# A minibinder for an Acetobacter COQ9 domain protein

The starting design is a 66-residue minibinder that rests two helices and a long loop against its target, a COQ9 C-terminal domain-containing protein from Acetobacter.

Target: MSGRDRILQFAAGAGYGLLQGMTPPSVEHSGERDQALKALAGVAGEKGWTLAALKDVAGPDADLLFPGGRTEILEAWADLVDREMTERVLLAIDEGECPRLSQKVRRAVLERLDILEPYRTAERRAATVLLSPCAGTIAPRILSRTVNAIWDASEDVSGGVTWATKRISLTGIYVPTFLAWLGGADHGRVERILDSGLARTRRLGELKQRMFRPGGLRAA

Starting design: RRRRRRQRRLLRRLRRLLRRFPGGGGSEVIQELLEQQREDDRDWPGSDGESDPFSEDALRRALFSA

In silico complex, binder last:
Amino acid sequence: MSGRDRILQFAAGAGYGLLQGMTPPSVEHSGERDQALKALAGVAGEKGWTLAALKDVAGPDADLLFPGGRTEILEAWADLVDREMTERVLLAIDEGECPRLSQKVRRAVLERLDILEPYRTAERRAATVLLSPCAGTIAPRILSRTVNAIWDASEDVSGGVTWATKRISLTGIYVPTFLAWLGGADHGRVERILDSGLARTRRLGELKQRMFRPGGLRAA
Amino acid sequence: RRRRRRQRRLLRRLRRLLRRFPGGGGSEVIQELLEQQREDDRDWPGSDGESDPFSEDALRRALFSA
Repeated sequence: MSGRDRILQFAAGAGYGLLQGMTPPSVEHSGERDQALKALAGVAGEKGWTLAALKDVAGPDADLLFPGGRTEILEAWADLVDREMTERVLLAIDEGECPRLSQKVRRAVLERLDILEPYRTAERRAATVLLSPCAGTIAPRILSRTVNAIWDASEDVSGGVTWATKRISLTGIYVPTFLAWLGGADHGRVERILDSGLARTRRLGELKQRMFRPGGLRAA
Repeated sequence: RRRRRRQRRLLRRLRRLLRRFPGGGGSEVIQELLEQQREDDRDWPGSDGESDPFSEDALRRALFSA
């Protein structure tokens, strides 16, 4: 199966997960699980995301923390990163940063990649597992949760169809940005890709507002 | 479940605004929340005719139940 076919299969699975109720089950977490995940992530680039590597870094009983095995480990790792991203974004918002919704989203994506920076090789190893045919719906679940976490961190209050379309549009911005980073793009390239997608979204909103004159009286 | 997460996000915005308007400015908080929803739609547009913002009445209920 070619890399293009795997990307298309991933996109189809992401769409299916979005349609299946838009909210996969929450990931269980604890301090002990989080500590084990960080330790494993530190070696996963060399040793892989395996139960053997987990036991090497977190002790002989560490596999009991993740009875679902590698699948559960990868979902739990993504959840930990999403939670750390959310904490950083909410602190920034509380300090008065990122006044616009798109700036909160921008900050969330960049914070997530900053958290992941020491783990790029581990993330590449995770990607090979998640894009395999045997992975089933894990990648769409992870993507769906991360997209939801970005909107939660951004404090988006839209509902109904707008909530669904925002998840789709954010997926179209986040996935190319993440894949560029995964492929080795530096911080400046990542920001340019991200900002290009965000600028298109903002331009569309401004055009919509001009069509509803005089609703454009407020300065951003 | 989605409704509860949306409500939590609203309540977090509300708590932040109440710190900004400590003199019992409930009307000011409601107006600012309405304004934030409009700014959000301009910045990240929703679907035409299917936007589901909190109404002013819904925001008042959230404020007085908090």

Arginines on the binder's first helix pair with target Asp94, Asp152 and Glu155. Aspartates on its second helix meet target Arg100 and Lys208, and the loop that follows sets binder Trp44 among target helices.

All structures and binding changes here are computed predictions, not measurements. Each round makes replacements in the reference, the best binder so far.

## Round 1

Is binding lost with Ala66→Leu?

Prediction: No, it is gained, and Leu66 is carried forward. Neither side chain at the binder's last position makes steady contact with the target, and binder Gln37 stops touching target Val157, so the contacts do not explain the gain.

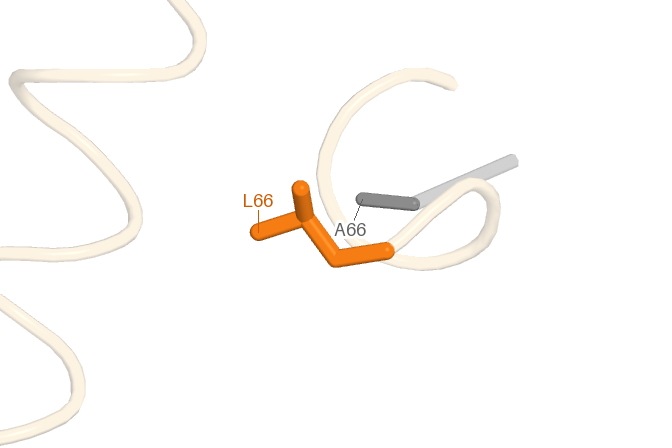
Ala66→Leu, with the old side chain gray and the new one orange; target residues, blue in close-ups, are too distant to appear. In every panel, a dashed line is a polar contact in that particular model; the text goes by what most predictions agree on, which may be fewer bonds.

## Round 2

Does the Arg1→Ser + Pro45→Glu variant retain less affinity than the reference?

Prediction: Yes, far less, and it cannot be placed reliably on the target. Arg1 only grazes target Thr23 and Pro24, while Pro45 rests against target Gly205. Losing proline's rigidity may unsettle the binder's neighbouring Trp44, though neither replacement is tested alone.

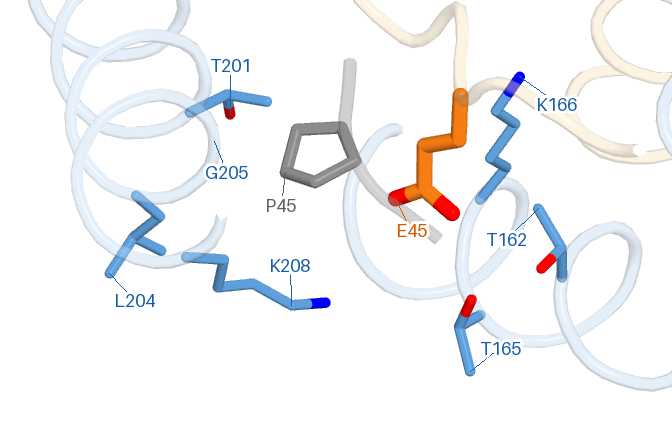
Pro45→Glu, overlaid on the earlier pose near target Thr201, Leu204 and Gly205.

## Round 3

Would Asp40→Met + Gly49→Tyr make binding worse or better?

Prediction: Far worse. In the second helix, Met40 keeps aspartate's contact with target Leu101 and adds target Asp156. In the loop, Tyr49 brushes target Thr162, where glycine has no steady partner. Binder Asp41 ends up near target Asp156, suggesting charge repulsion, but either replacement could be responsible.

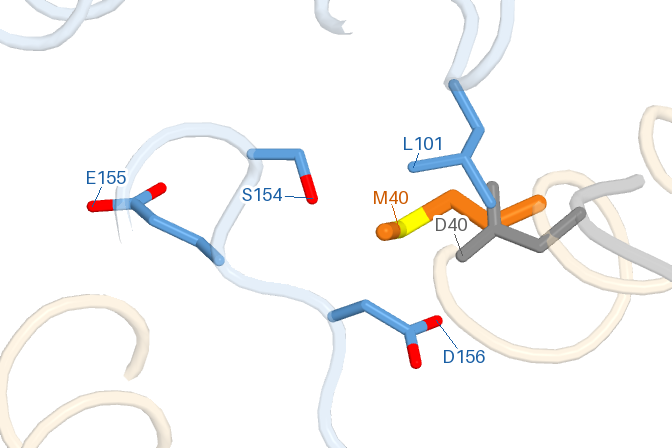
Asp40→Met beside target Leu101 and Asp156.

## Round 4

How does the Arg13→Gln variant bind compared with the reference?

Prediction: It binds more weakly. Glutamine keeps this first-helix position's hydrogen bond to the backbone of target Glu155, but loses arginine's packing against target Glu155 and Val157. Arginine's length and charge probably suit this acidic stretch better.

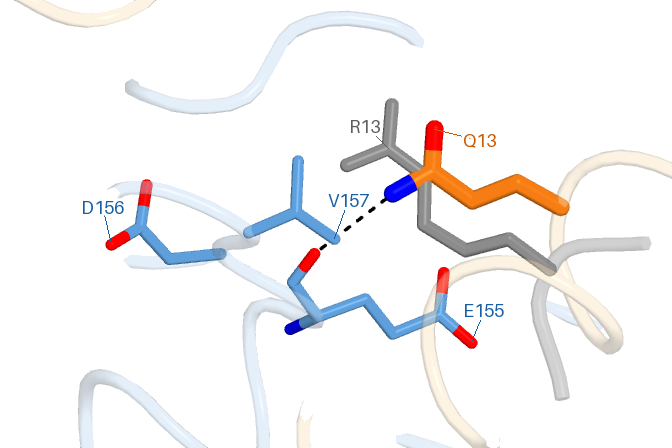
Arg13→Gln beside target Glu155, Asp156 and Val157.

## Round 5

Is binding lost with Gly46→Glu + Glu50→Ala?

Prediction: Yes, it declines sharply, leaving no dependable pose. In the reference loop, Gly46 skims target Thr162, Thr165 and Lys208, while Glu50 lies against target Val161 and bonds through its backbone to target Thr162. Crowding at 46 or lost packing at 50 could be the cause.

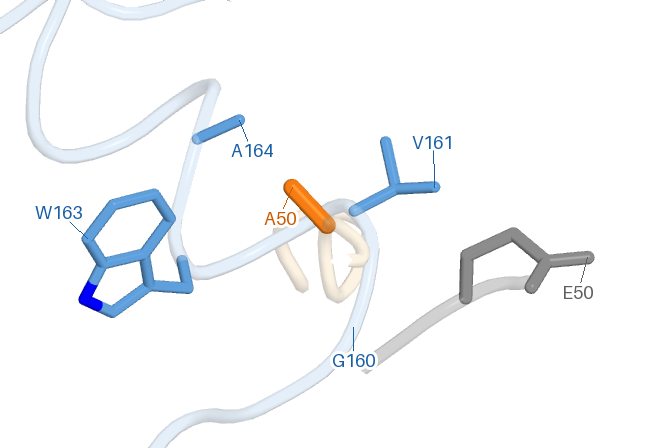
Glu50→Ala, overlaid on the earlier pose near target Val161 and Trp163.

## Round 6

Does the Arg9→His variant retain less affinity than the reference?

Prediction: No, about the same, and the reference keeps Arg9. Histidine trades a salt bridge with target Asp152 for a hydrogen bond, still touching target Glu155 and bonding to the backbone of target Asp156. This first-helix position seems not to need a full positive charge.

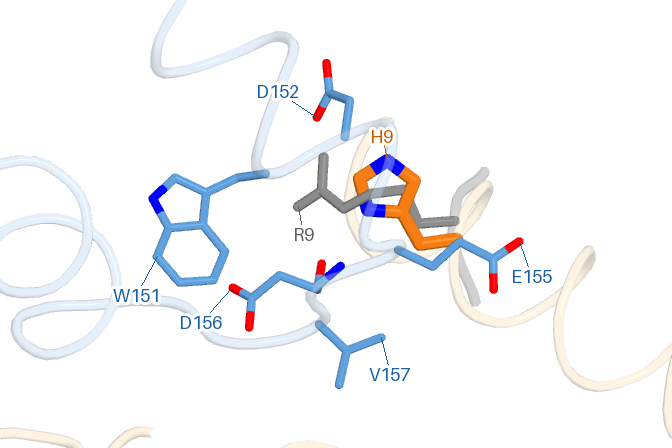
Arg9→His beside target Asp152, Glu155 and Asp156.

## Round 7

Would Gly46→Gln make binding worse or better?

Prediction: Far worse. Glycine only lightly touches target Thr162, Thr165 and Lys208, yet with glutamine the binder finds no convincing placement. The loop may lack room for a side chain here, or need a backbone bend that glycine adopts easily.

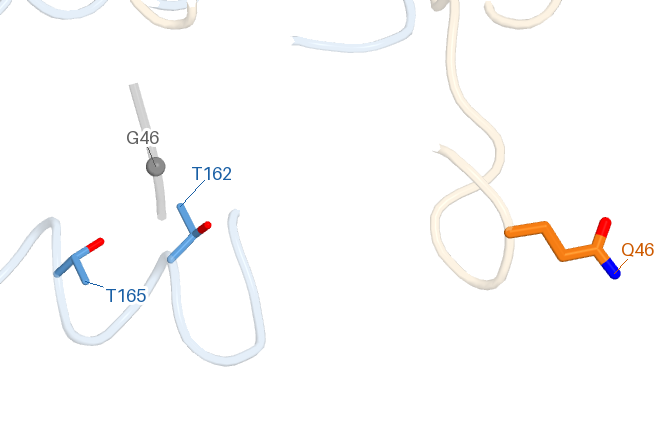
Gly46→Gln, overlaid on the earlier pose near target Thr162 and Thr165.

## Round 8

How does the Trp44→Leu variant bind compared with the reference?

Prediction: It binds far more weakly, with no reliable pose. Tryptophan reaches from the loop into a largely hydrophobic pocket that includes target Val105, Trp151, Leu170, Ile173 and Leu198, and hydrogen-bonds to target Ser169. Leucine's side chain cannot form that bond and probably underfills the space.

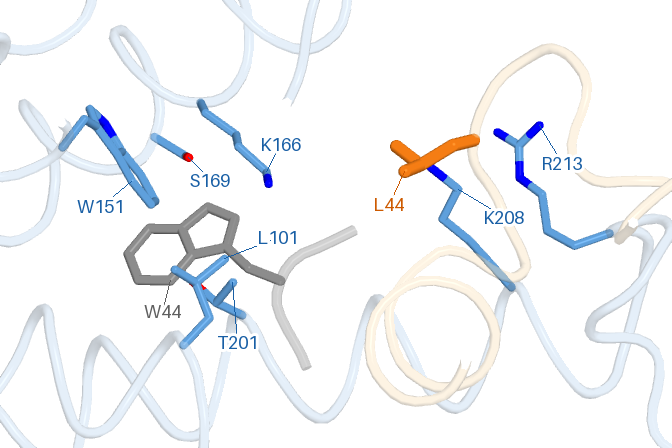
Trp44→Leu, overlaid on the earlier pose near target Trp151, Lys166 and Ser169.

## Round 9

Is binding lost with Asp48→Pro?

Prediction: No, it is gained, and Pro48 joins the reference. Aspartate just grazes target Lys208, whereas proline lays its nonpolar ring against target Phe212 and may also stiffen the loop. Nearby, binder Asp41 gains a salt bridge to target Lys208, and binder Glu50 a hydrogen bond to the backbone of target Val161.

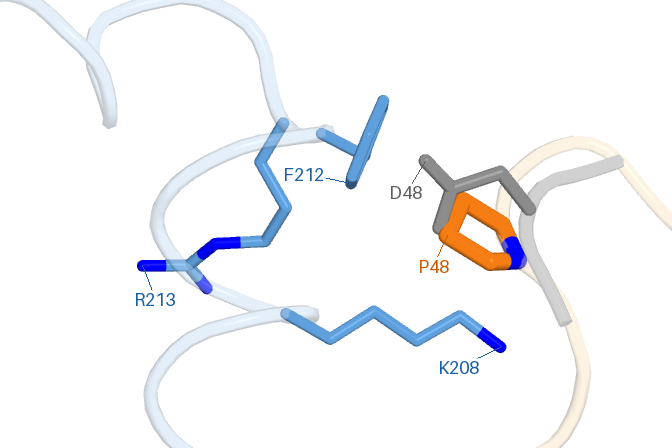
Asp48→Pro beside target Lys208, Phe212 and Arg213.

## Round 10

Does the Gly46→Glu variant retain less affinity than the reference?

Prediction: Yes, far less, and its placement is uncertain. In the current reference, the backbone of Gly46 hydrogen-bonds to target Lys208. Since neutral glutamine also fares badly, bulk or backbone geometry is a likelier cause than charge.

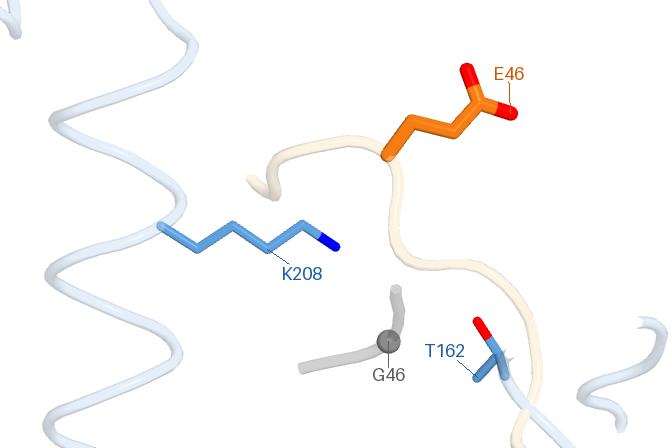
Gly46→Glu, overlaid on the earlier pose near target Thr162 and Lys208.

## Round 11

Would Arg13→Pro + Phe54→Leu make binding worse or better?

Prediction: Far worse. Pro13 still touches target Glu155 but loses the hydrogen bond to its backbone. In the loop, Leu54 hardly reaches target Val157, on which phenylalanine rests. Binder Arg6 and Arg9 also lose packing, so proline may distort the first helix, though the two replacements' effects cannot be separated.

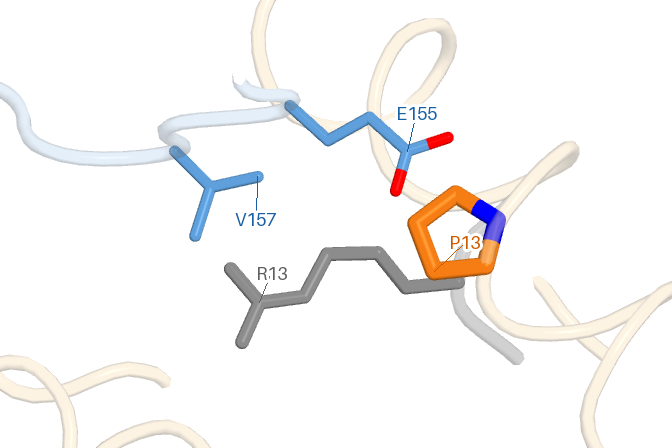
Arg13→Pro beside target Glu155 and Val157.

## Round 12

How does the Gly49→Pro variant bind compared with the reference?

Prediction: It binds more weakly. Glycine has no steady partner, and proline adds only glancing contact with target Lys208, Phe212 and Arg218. Meanwhile binder Ser47 and Glu50 let go of target Val161, suggesting that proline here forces a less suitable loop shape.

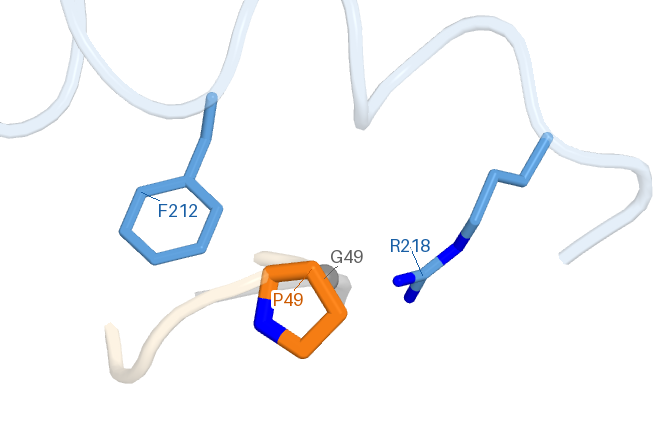
Gly49→Pro beside target Phe212 and Arg218.

## Round 13

Is binding lost with Arg5→Ala + Arg9→Gly?

Prediction: No, it is gained, and both first-helix replacements are carried forward. Position 5 scarcely meets the target either way, while Gly9 gives up arginine's links to target Asp152 and Asp156. Binder Arg2 now forms salt bridges with both aspartates. The smaller residues may make room for it, though neither can be credited alone.

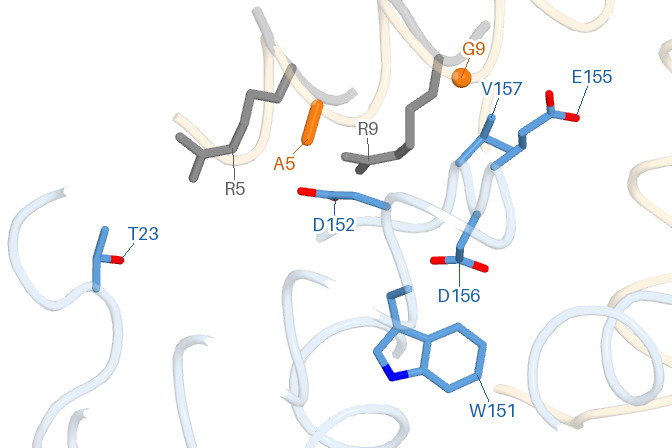
Arg5→Ala + Arg9→Gly near target Thr23, Asp152, Glu155 and Asp156.

## Round 14

Does the Arg8→Ala variant retain less affinity than the reference?

Prediction: No, about the same, and the reference keeps Arg8. Alanine loses this first-helix position's salt bridge to target Asp152 and makes no steady contact. The bridge may be dispensable because binder Arg2 also pairs with that aspartate.

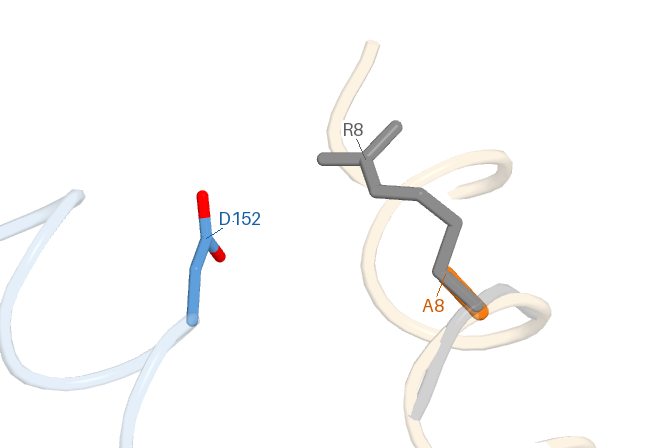
Arg8→Ala beside target Asp152.

## Round 15

Would Leu33→Met + Gly46→Glu make binding worse or better?

Prediction: Far worse, with no trustworthy pose. Leu33, in the second helix, has no lasting target contact, while the Gly46 backbone bonds to target Lys208. Glu46 is the likely cause, given its effect alone in round 10.

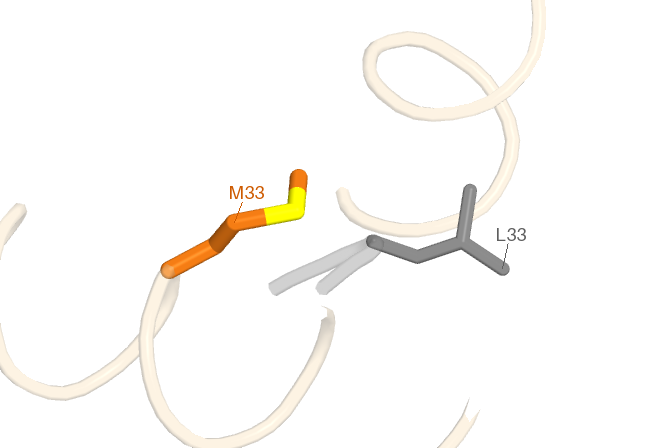
Leu33→Met, overlaid on the earlier pose, with no target residue near enough to draw.

## Round 16

How does the Arg12→His variant bind compared with the reference?

Prediction: It binds more weakly. Histidine preserves this first-helix position's packing against target Leu90 and Glu155 but loses the salt bridges to target Asp94 and Glu155, probably because it is shorter and mostly uncharged. Binder Arg2 also loses its bridge to target Asp152.

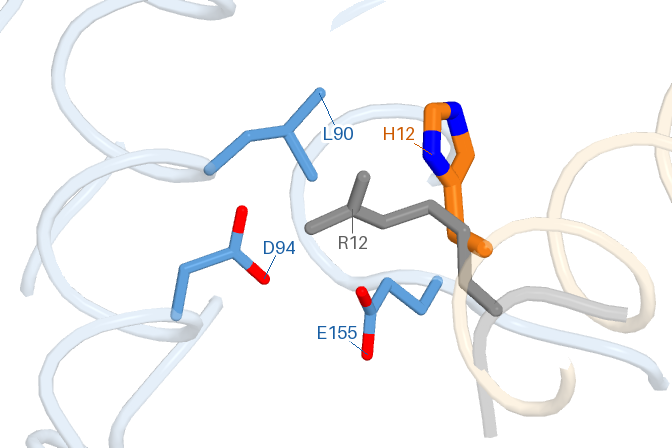
Arg12→His beside target Leu90, Asp94 and Glu155.

## What does this target want from a binder?

The best design carries Arg5→Ala + Arg9→Gly + Asp48→Pro + Ala66→Leu. Its interface is modelled with confidence, and it is predicted to bind far better than the starting design.

Final design: RRRRARQRGLLRRLRRLLRRFPGGGGSEVIQELLEQQREDDRDWPGSPGESDPFSEDALRRALFSL

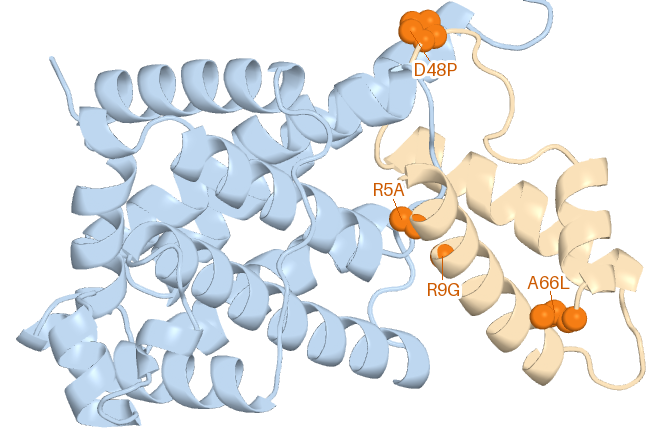
The final complex, with the target pale blue, the binder pale orange and side chains that differ from the start as orange spheres.

In the binder's loop, the predictions favor a large, hydrogen-bonding aromatic, Trp44, for the pocket around target Ser169. They also favor glycine at 46 and a nonpolar proline at 48 against target Phe212. Binder Asp40, Pro45, Glu50 and Phe54 seem worth keeping, although each is changed only alongside another residue.

On the first helix, the predictions favor long, positive side chains at 12 and 13, facing the acidic patch of target Asp94 and Glu155. Placement appears to matter more than total charge: binder Arg8 is dispensable, and small residues at 5 and 9 together improve predicted binding as binder Arg2 engages target Asp152 and Asp156.

The changes to avoid, on these predictions, are shrinking binder Trp44, adding bulk at 46, putting proline at 49, and trading the arginines at 12 or 13 for shorter, neutral residues.